# Side chains at a nanobody interface with a DUF1902 protein

The target is a DUF1902 domain-containing protein from Rhizobium, possibly a single domain of it. The site spans helix, strand and loop, and mixes acidic side chains with aromatic and other hydrophobic ones.

Target sequence: MTTIKRYQVEQHTACDGWTNTWTEEEGGETTLQTFSSRAEAMAALTEFLEDLRVAVEAGDMAETYHRADFRVRAVRSRAGVEA

Starting nanobody (VHH): QVQLQESGGGLVQPGGSLRLSCAASGRTYSNDITSWFRQAPGKEREFVAVAIWSIDKTFYADSVQGRFTVSRDDAKNTVYLQMNSLKPEDTAVYYCAIKSYGSGSRAKTYWGQGTQVTVSA

Here is the predicted structure of the unmutated complex.
Amino acid sequence: MTTIKRYQVEQHTACDGWTNTWTEEEGGETTLQTFSSRAEAMAALTEFLEDLRVAVEAGDMAETYHRADFRVRAVRSRAGVEA
Amino acid sequence: QVQLQESGGGLVQPGGSLRLSCAASGRTYSNDITSWFRQAPGKEREFVAVAIWSIDKTFYADSVQGRFTVSRDDAKNTVYLQMNSLKPEDTAVYYCAIKSYGSGSRAKTYWGQGTQVTVSA
């Protein structure tokens, strides 16, 4: 069995630690979202965090979300899934 | 490759309630950010609400806080906007939008065509 390196975004939670809550849903199937490169995962995370910051500011809330609460982690997956 | 279909708009009296639906078809992601906007004739589009599902947070414009609620039915890939205590100033075309952070693509924003909400005495 051949596996390949992929990347996922994980969020740190106080109770459960680092967890990948980013999933893909299609045709009634739920799978963990992964990226083919670290750069793609980082770009997605960076854009998500900017949108999060804008949303919090628009809602006039004091709560902030820090980049340190998220990370990109390498994982292994079965080969041949790249589109 | 997400298509959005909005429904639930209509004519209602002040103080009434409506529930708008935004049904998504195609591939969706748990990190999608779902927003509702509205636009009255001759005015700029106005933010109404945003739901950030991956962190379980919702935010609302001051003008609708406490009256509007966003929710989701994951099994139906449908987002709802429950609008209570409606006022004439809520009259507008309401749009849902989804911003996706999908694999292999840059983030993209998908829009529905809008649904008319009219609140009049």
């Amino acid at each position: 069995m051949t596996t390949i390196k992929r990347y996922q975004v994980e969020q740190h939670t106080a109770c459960d630690g680092w967890t990948n809550t980013w999933t893909e849903e299609e045709g009634g199937e739920t799978t963990l979202q992964t990226f083919s490169s670290r750069a793609e995962a980082m770009a997605a995370l960076t854009e998500f965090l900017e949108d999060l910051r804008v949303a919090v500011e628009a809602g006039d809330m004091a709560e902030t979300y820090h980049r340190a609460d998220f990370r990109v982690r390498a994982v292994r997956s079965r080969a041949g899934v790249e589109a | 490759q997400v298509q959005l279909q909005e429904s639930g708009g209509g004519l209602v009296q002040p103080g009434g309630s409506l529930r708008l639906s935004c049904a998504a078809s195609g591939r969706t992601y748990s990190n999608d950010i779902t927003s509702w906007f509205r636009q009255a004739p001759g005015k700029e589009r106005e933010f109404v609400a945003v739901a950030i599902w991956s962190i379980d947070k919702t935010f609302y414009a001051d003008s609708v806080q406490g009256r509007f609620t966003v929710s989701r039915d994951d099994a139906k890939n449908t987002v709802y906007l429950q609008m209570n205590s409606l006022k004439p100033e809520d009259t507008a075309v309401y749009y849902c939008a989804i911003k996706s952070y999908g694999s292999g693509s840059r983030a993209k924003t998908y829009w529905g065509q809008g649904t008319q909400v009219t609140v009049s005495a």

No binding was measured; every structure and effect here is a computed prediction. Residues are numbered sequentially along each chain, not by an antibody scheme. All replacements are in the binder, and each mutant is compared with the template, the best design so far.

## Gly26Ser and Ser103Thr

Should we expect Gly26Ser with Ser103Thr to leave binding intact, or change it? Leave it intact, by prediction, so the starting design remains the template.

In CDR1, Gly26 only grazes target Glu25, and serine finds no lasting partner. In CDR3, Thr103 loses the serine's hydrogen bond to the backbone of target Thr34, which suggests that bond matters little.

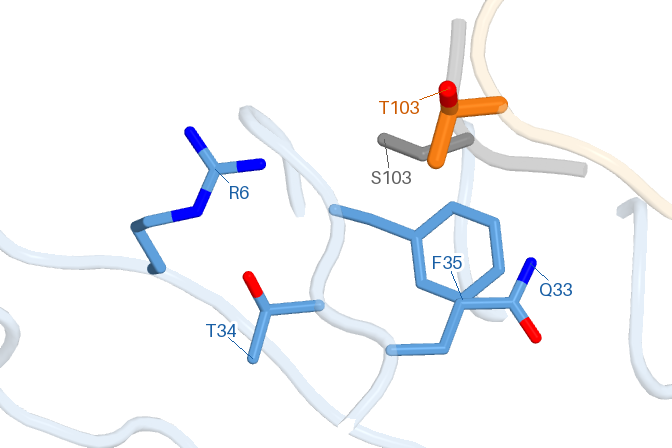
Ser103Thr near target Gln33, Thr34 and Phe35, with the old side chain gray, the new one orange and target residues blue. Only one of the repeated predictions is pictured each time, with dashes for its possible hydrogen bonds; the discussion ignores those that don't recur across predictions.

## Ser30Ala and Ile55Asn

Is the Ser30Ala, Ile55Asn mutant predicted to bind more strongly? No, it appears to bind more weakly, and is dropped.

Ser30 in CDR1 hydrogen-bonds to target Thr21 and Thr23, while Ile55 in CDR2 rests against target Leu52 and Tyr65. The mutant cannot be placed reliably. Removing a hydroxyl and making a hydrophobic contact polar are both plausible costs.

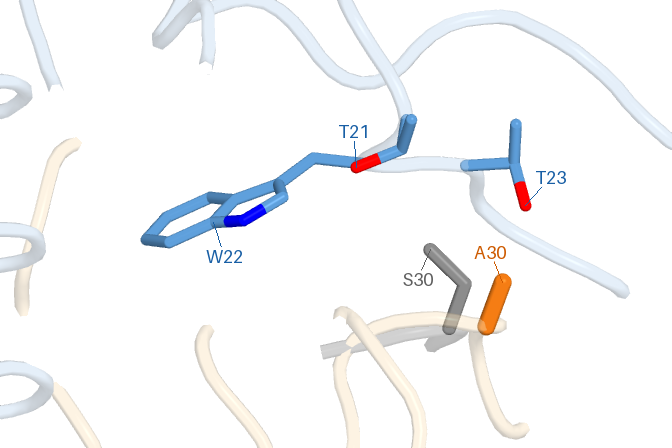
Ser30Ala laid onto the template's pose, near target Thr21, Trp22 and Thr23.

## Asn31Asp and Tyr101Phe

Which way does predicted affinity move with Asn31Asp and Tyr101Phe? Sharply downward, so the template stays.

Asn31 in CDR1 touches target Trp22 and hydrogen-bonds to Gln33. Tyr101 in CDR3 lies against target Glu47 and Phe48 and hydrogen-bonds to Asp51. The mutant's position is uncertain, but aspartate brings negative charge to an acidic target and phenylalanine lacks the hydroxyl. Either could be responsible.

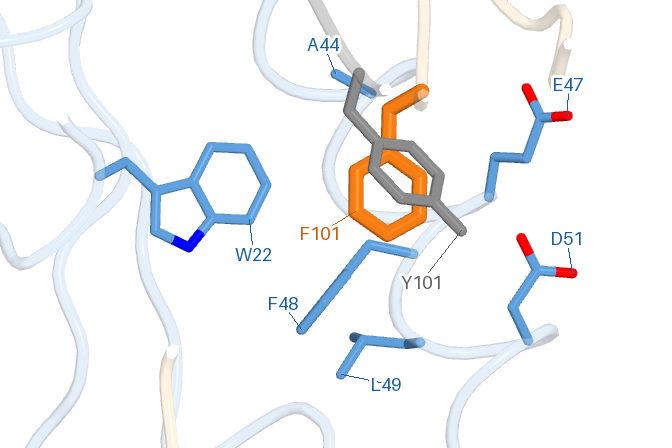
Tyr101Phe laid onto the template's pose, among target Trp22, Glu47, Phe48 and Asp51.

## Ile33Phe and Arg106Ser

How do Ile33Phe and Arg106Ser affect binding? Very favourably: predicted binding improves greatly, and both enter the template.

Ile33 in CDR1 meets only target Phe48, whereas phenylalanine also reaches Asp51 and Leu52. In CDR3, Arg106 brushes target Glu47 and serine has no regular contact. The larger ring probably covers the helix's hydrophobic face better, though the replacements are not tested separately.

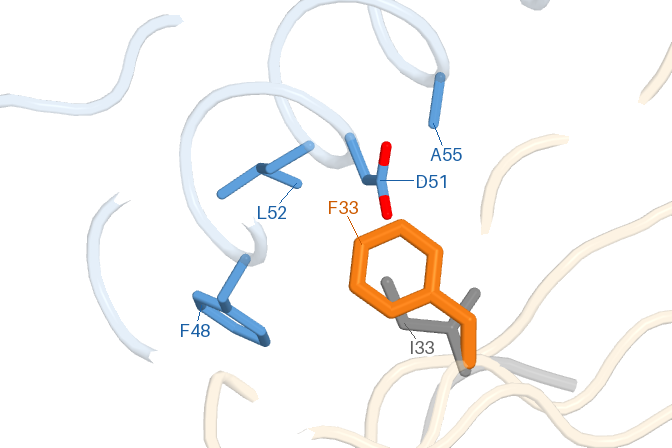
Ile33Phe beside target Phe48, Asp51, Leu52 and Ala55.

## Lys57Asn and Ser106Arg

What do Lys57Asn and Ser106Arg do to the bound state? Its predicted stability is about the same, and neither is kept.

In CDR2, Lys57 forms a salt bridge with target Glu63. Asparagine instead touches target Met61 and hydrogen-bonds to Thr64, perhaps an even trade. Restored Arg106 skims target Glu47 without evident harm, which points toward Phe33 as the source of the previous gain.

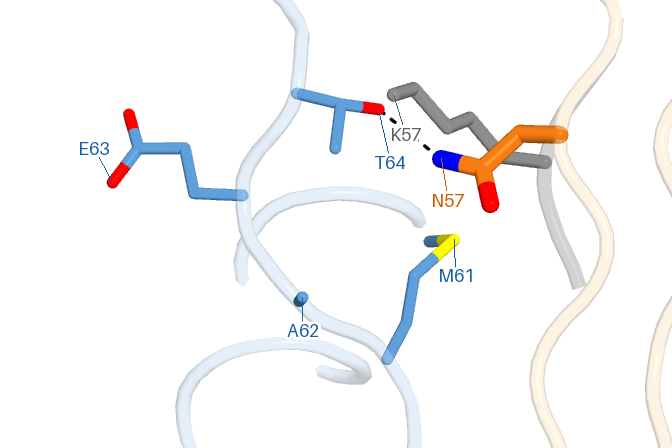
Lys57Asn near target Met61, Glu63 and Thr64.

## Trp53Arg and Phe59Trp

Should we expect Trp53Arg with Phe59Trp to change binding? Yes, for the better by prediction, and this mutant becomes the template.

Both sit in CDR2. Phe59 touches target Leu52 and Val56, and the broader tryptophan extends to Met61 and Tyr65 as well. Trp53 has no steady partner, while arginine just reaches target Glu25. Extra hydrophobic burial and a complementary charge may both help.

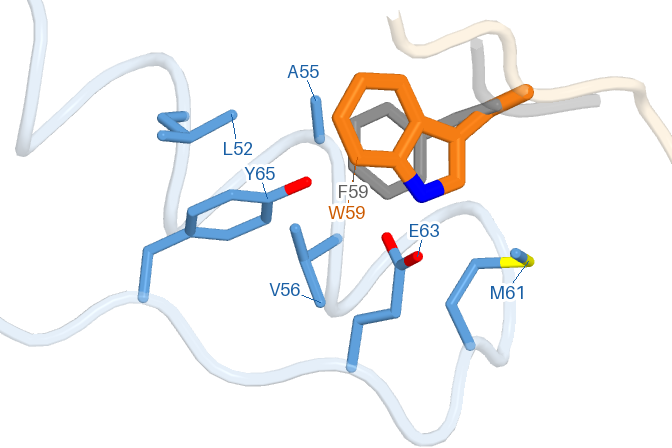
Phe59Trp among target Leu52, Val56, Met61 and Tyr65.

## Gly26His and Tyr29Asn

Is the Gly26His, Tyr29Asn mutant predicted to bind more strongly? No, it appears weaker, and is set aside.

His26 gives up the glycine's faint contacts. Tyr29 lies against target Glu24 and Gln33, but asparagine keeps only Glu24. Binder Arg27 switches its salt bridge from target Glu26 to Glu25, and binder Thr28 loses its backbone hydrogen bond to Glu25. Disturbed pairing of CDR1 with this strand may explain the decline.

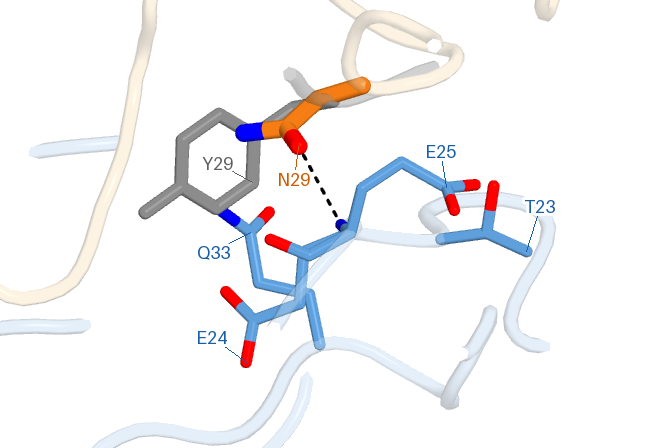
Tyr29Asn near target Glu24, Glu25 and Gln33.

## Ile52Val and Ser106Arg

Which way does predicted affinity move with Ile52Val and Ser106Arg? Essentially nowhere, and the template is unchanged.

Valine at CDR2 position 52 touches target Phe48 just as isoleucine does, so the extra carbon seems unnecessary. Neither residue at binder position 106 holds a contact here.

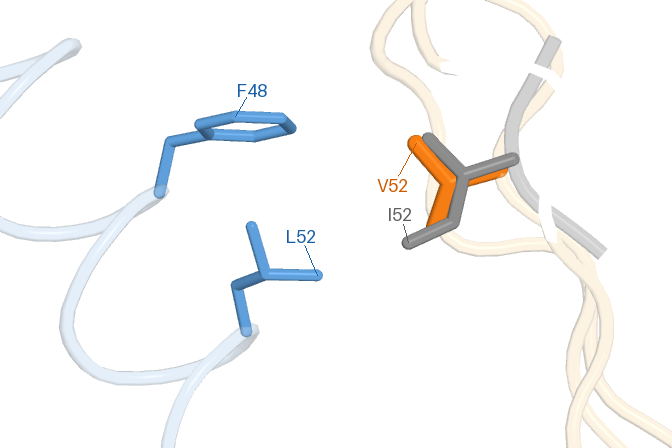
Ile52Val beside target Phe48 and Leu52.

## Ser105Asn and Ser106Arg

How do Ser105Asn and Ser106Arg affect binding? Neutrally: predicted binding is about the same, so neither is adopted.

CDR3 position 105 stays clear of the target with either side chain, and Arg106 merely grazes target Glu47. A positive charge this peripheral apparently adds little.

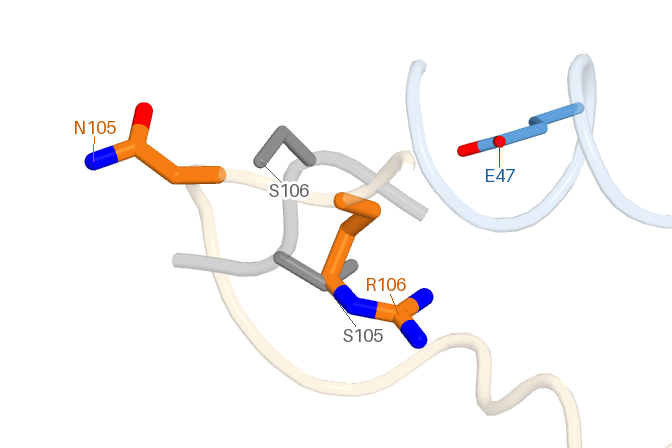
Ser105Asn and Ser106Arg with target Glu47.

## Arg27Tyr and Gly104Ser

What do Arg27Tyr and Gly104Ser do to the bound state? They are predicted to destabilise it, and are discarded.

Arg27's salt bridge with target Glu26 becomes a hydrogen bond from uncharged tyrosine, probably a poorer match for this acidic strand. In CDR3, Ser104 loses the glycine's slight touch on target Glu40 and may restrict the loop. Binder Trp59 also parts from target Tyr65.

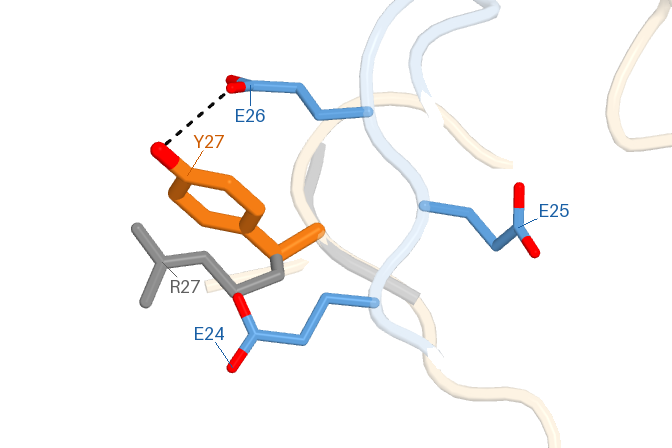
Arg27Tyr near target Glu24, Glu25 and Glu26.

## Lys99Phe, Tyr101Asp and Ser103Asp

Should we expect Lys99Phe, Tyr101Asp and Ser103Asp to leave binding intact? No, the predicted change is much for the worse, and the template stays.

Lys99 forms salt bridges with target Glu47 and Asp51, Tyr101 fits among those residues, Trp22 and Phe48, and Ser103 is marginal. No dependable pose emerges for the mutant. CDR3 loses a positive charge and gains negative ones facing an acidic helix, so repulsion is likely, alongside loss of the tyrosine's contacts.

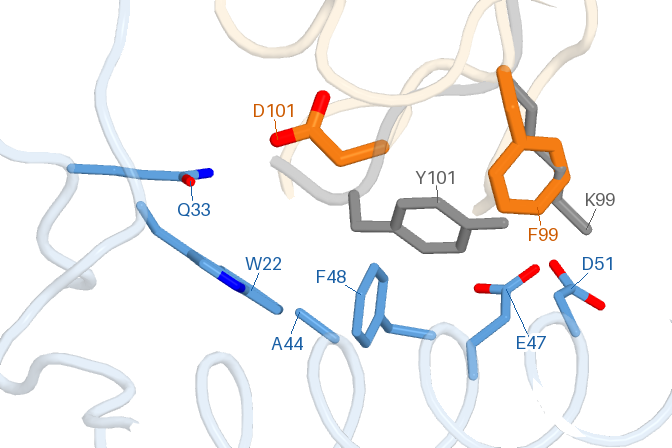
Lys99Phe and Tyr101Asp laid onto the template's pose, near target Trp22, Glu47, Phe48 and Asp51.

## Tyr29Ser and Gly104Lys

Is the Tyr29Ser, Gly104Lys mutant predicted to bind more strongly? No, it appears comparable, and is not carried forward.

Ser29 only brushes target Glu24 and Gln33, where tyrosine sits snugly. Lys104, like glycine, hardly reaches target Glu40. Neither the ring nor the glycine seems essential, so their loss alone is an unlikely explanation for the earlier declines.

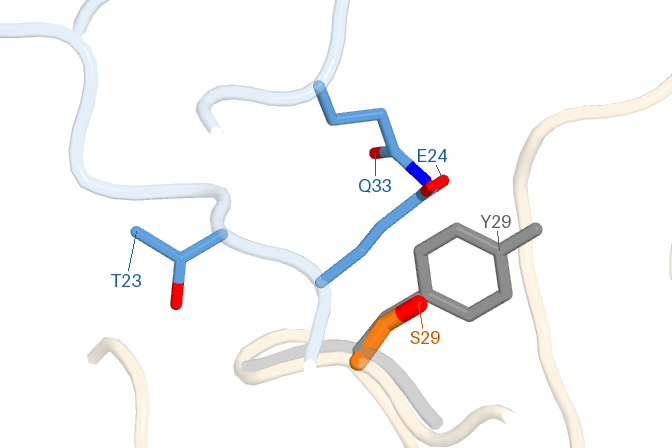
Tyr29Ser near target Thr23, Glu24 and Gln33.

## Ile52Val, Lys57Asn and Gly102Ser

Which way does predicted affinity move with Ile52Val, Lys57Asn and Gly102Ser? Upward, and all three join the template.

Val52 keeps its contact with target Phe48. Asn57 trades the lysine's salt bridge for hydrogen bonds to target Glu63 and Tyr65, and Ser102 in CDR3 lightly touches target Gln33, Phe35 and Ala44. Binder Ile55 gains target Phe48, and framework Phe47 meets target Asp60. Val52 and Asn57 each appeared in neutral mutants, so the gain may reflect Ser102 or the combination.

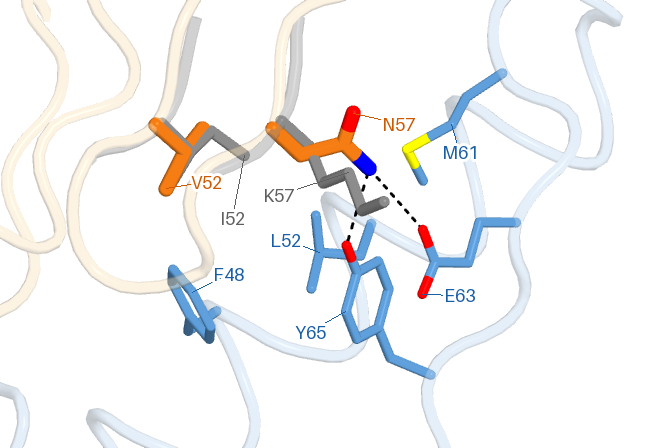
Ile52Val and Lys57Asn with target Phe48, Leu52, Glu63 and Tyr65.

## Gly26Arg, Ser54Thr and Ser102Tyr

How do Gly26Arg, Ser54Thr and Ser102Tyr affect binding? Very unfavourably: predicted binding suffers badly, and none is kept.

Arg26 finds no partner. In CDR2, Ser54 rests on target Thr21, whereas Thr54 makes a backbone hydrogen bond to target Gln11. Tyr102 adds bulk but no firm contact. Binder Asn57 loses its bonds to target Glu63 and Tyr65, and binder Ile55 leaves target Phe48. CDR2 seems to shift, though the cause is unclear.

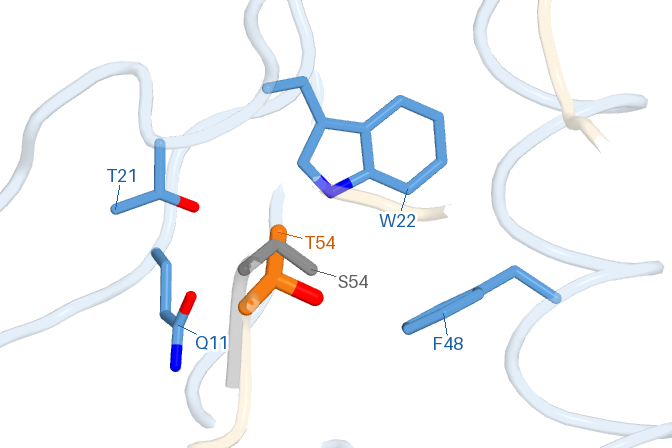
Ser54Thr near target Gln11, Thr21 and Trp22.

## Ser30Phe and Gly104Asn

What do Ser30Phe and Gly104Asn do to the bound state? They destabilise it in the prediction, so the template stands.

Phe30 keeps the backbone pairing with target Thr23 and leans on Thr21, but cannot make the serine's side-chain hydrogen bonds. Binder Asn31 loses its bond to target Gln33, and Asn104 touches nothing steadily. Together with the Ser30Ala mutant, this suggests the hydroxyl matters.

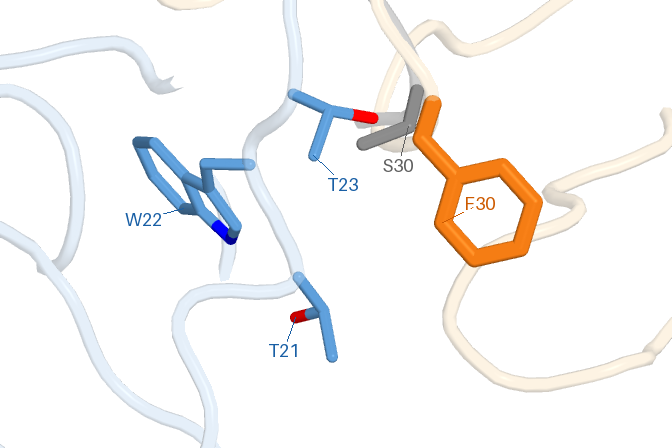
Ser30Phe beside target Thr21, Trp22 and Thr23.

## Trp59Tyr and Ala107Phe

Should we expect Trp59Tyr with Ala107Phe to change binding? Yes, for the worse by prediction, and both are dropped.

Tyr59 keeps target Leu52 and Ala55 and gains Val56, but loses the tryptophan's reach to Asp60 and Met61. In CDR3, Ala107 only skims target Glu47, while phenylalanine lies against Ala43, Ala44 and Glu47. These new contacts may not repay the smaller ring at 59, or may themselves nudge the binder aside.

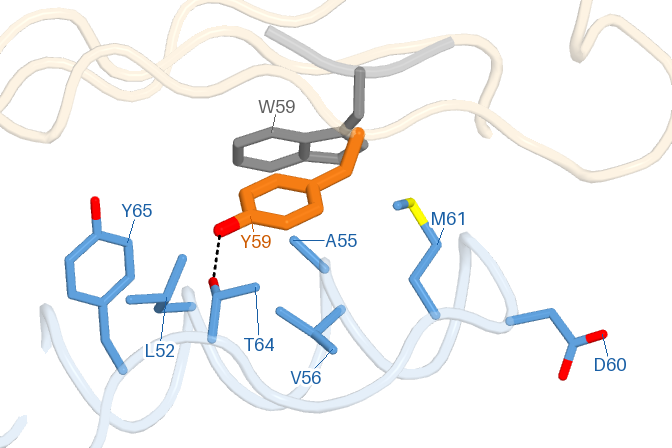
Trp59Tyr among target Leu52, Ala55, Val56, Asp60 and Met61.

## Arg27Tyr and Ser102Tyr

Is the Arg27Tyr, Ser102Tyr mutant predicted to bind more strongly? No, it appears far weaker, and is rejected.

Tyr27 replaces salt bridges to target Glu24 and Glu26 with a hydrogen bond to Glu26. Tyr102 again gains no firm contact, and neighbouring Tyr101 loses target Trp22. Both mutants carrying Tyr102 fall steeply, hinting that the position lacks room for a ring.

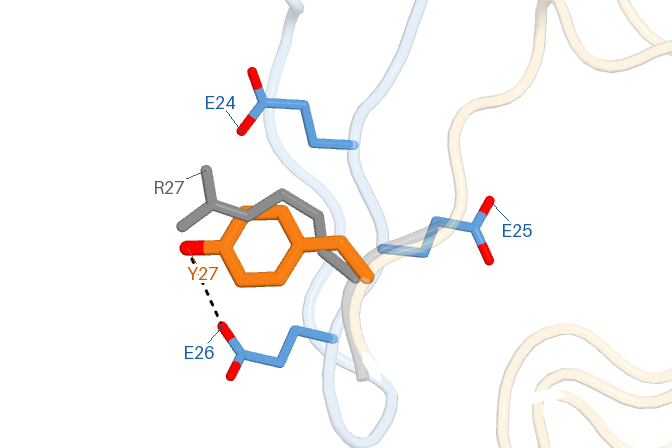
Arg27Tyr beside target Glu24, Glu25 and Glu26.

## Asn31Asp and Ser54Leu

Which way does predicted affinity move with Asn31Asp and Ser54Leu? Steeply downward, leaving the template in place.

Asn31 nestles against target Trp22 and Phe48 and hydrogen-bonds to Gln33, while Ser54 touches target Thr21. As with the earlier Asp31 mutant, no trustworthy placement results. A charge beside those rings is probably costly, and leucine may crowd Thr21.

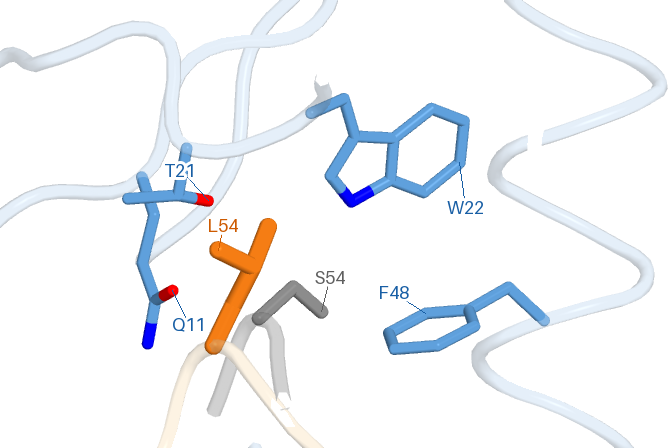
Ser54Leu laid onto the template's pose, near target Gln11, Thr21 and Trp22.

## Arg53Trp, Asn57Lys and Lys99Thr

How do Arg53Trp, Asn57Lys and Lys99Thr affect binding? Very unfavourably: predicted binding is much weaker, and none is retained.

Arg53 now forms a salt bridge with target Glu25, which tryptophan forfeits. Lys57 exchanges the asparagine's hydrogen bonds for a salt bridge with target Glu63. Thr99 scarcely reaches target Asp51, losing the lysine's bridges to it and Glu47. Trp53 and Lys57 both occur in earlier templates, making Thr99 the leading suspect, though it is not isolated.

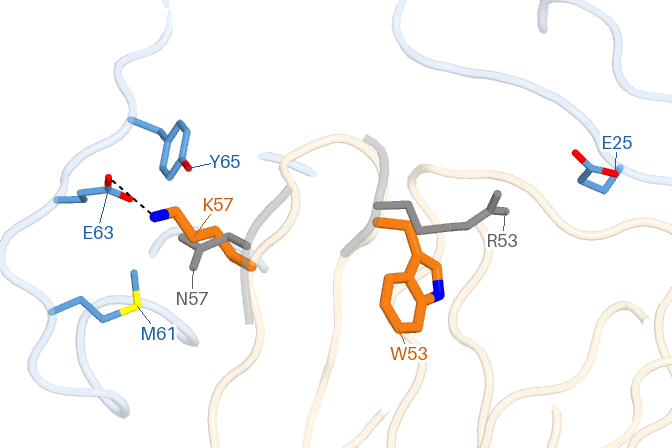
Arg53Trp and Asn57Lys with target Glu25, Glu63 and Tyr65.

## What this target wants from a binder

The best design carries Ile33Phe, Ile52Val, Trp53Arg, Lys57Asn, Phe59Trp, Gly102Ser and Arg106Ser. It is predicted to bind far better than the start, with a confidently modelled interface.

Final sequence: QVQLQESGGGLVQPGGSLRLSCAASGRTYSNDFTSWFRQAPGKEREFVAVAVRSIDNTWYADSVQGRFTVSRDDAKNTVYLQMNSLKPEDTAVYYCAIKSYSSGSSAKTYWGQGTQVTVSA

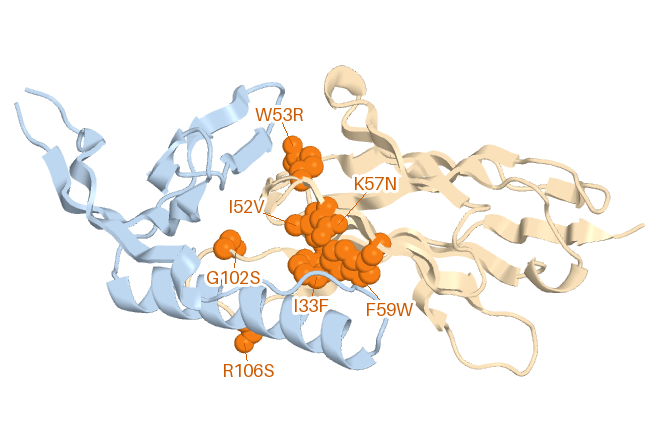
The whole final complex, with the target pale blue, the binder pale orange and side chains that differ from the start as orange spheres.

The predictions favour hydrophobic cover for target Phe48, Leu52, Ala55 and Met61, supplied by large rings at binder positions 33 and 59 and aliphatic residues at 52 and 55. They also favour positive charges that reach a partner: binder Arg27 and Arg53 against target Glu24 to Glu26, and binder Lys99 against target Glu47 and Asp51.

Hydrogen bonds complete the modelled fit, from binder Ser30 to target Thr21 and Thr23, Asn31 to target Gln33, Asn57 to target Glu63 and Tyr65, and Tyr101 to target Asp51. Binder positions 105 and 106 appear tolerant.

Since replacements come in groups, the warnings are inferences. The predictions favour keeping acidic residues away from binder positions 31, 101 and 103, avoiding bulk at 30, 54 and 102, and preserving the positive charges at 27 and 99.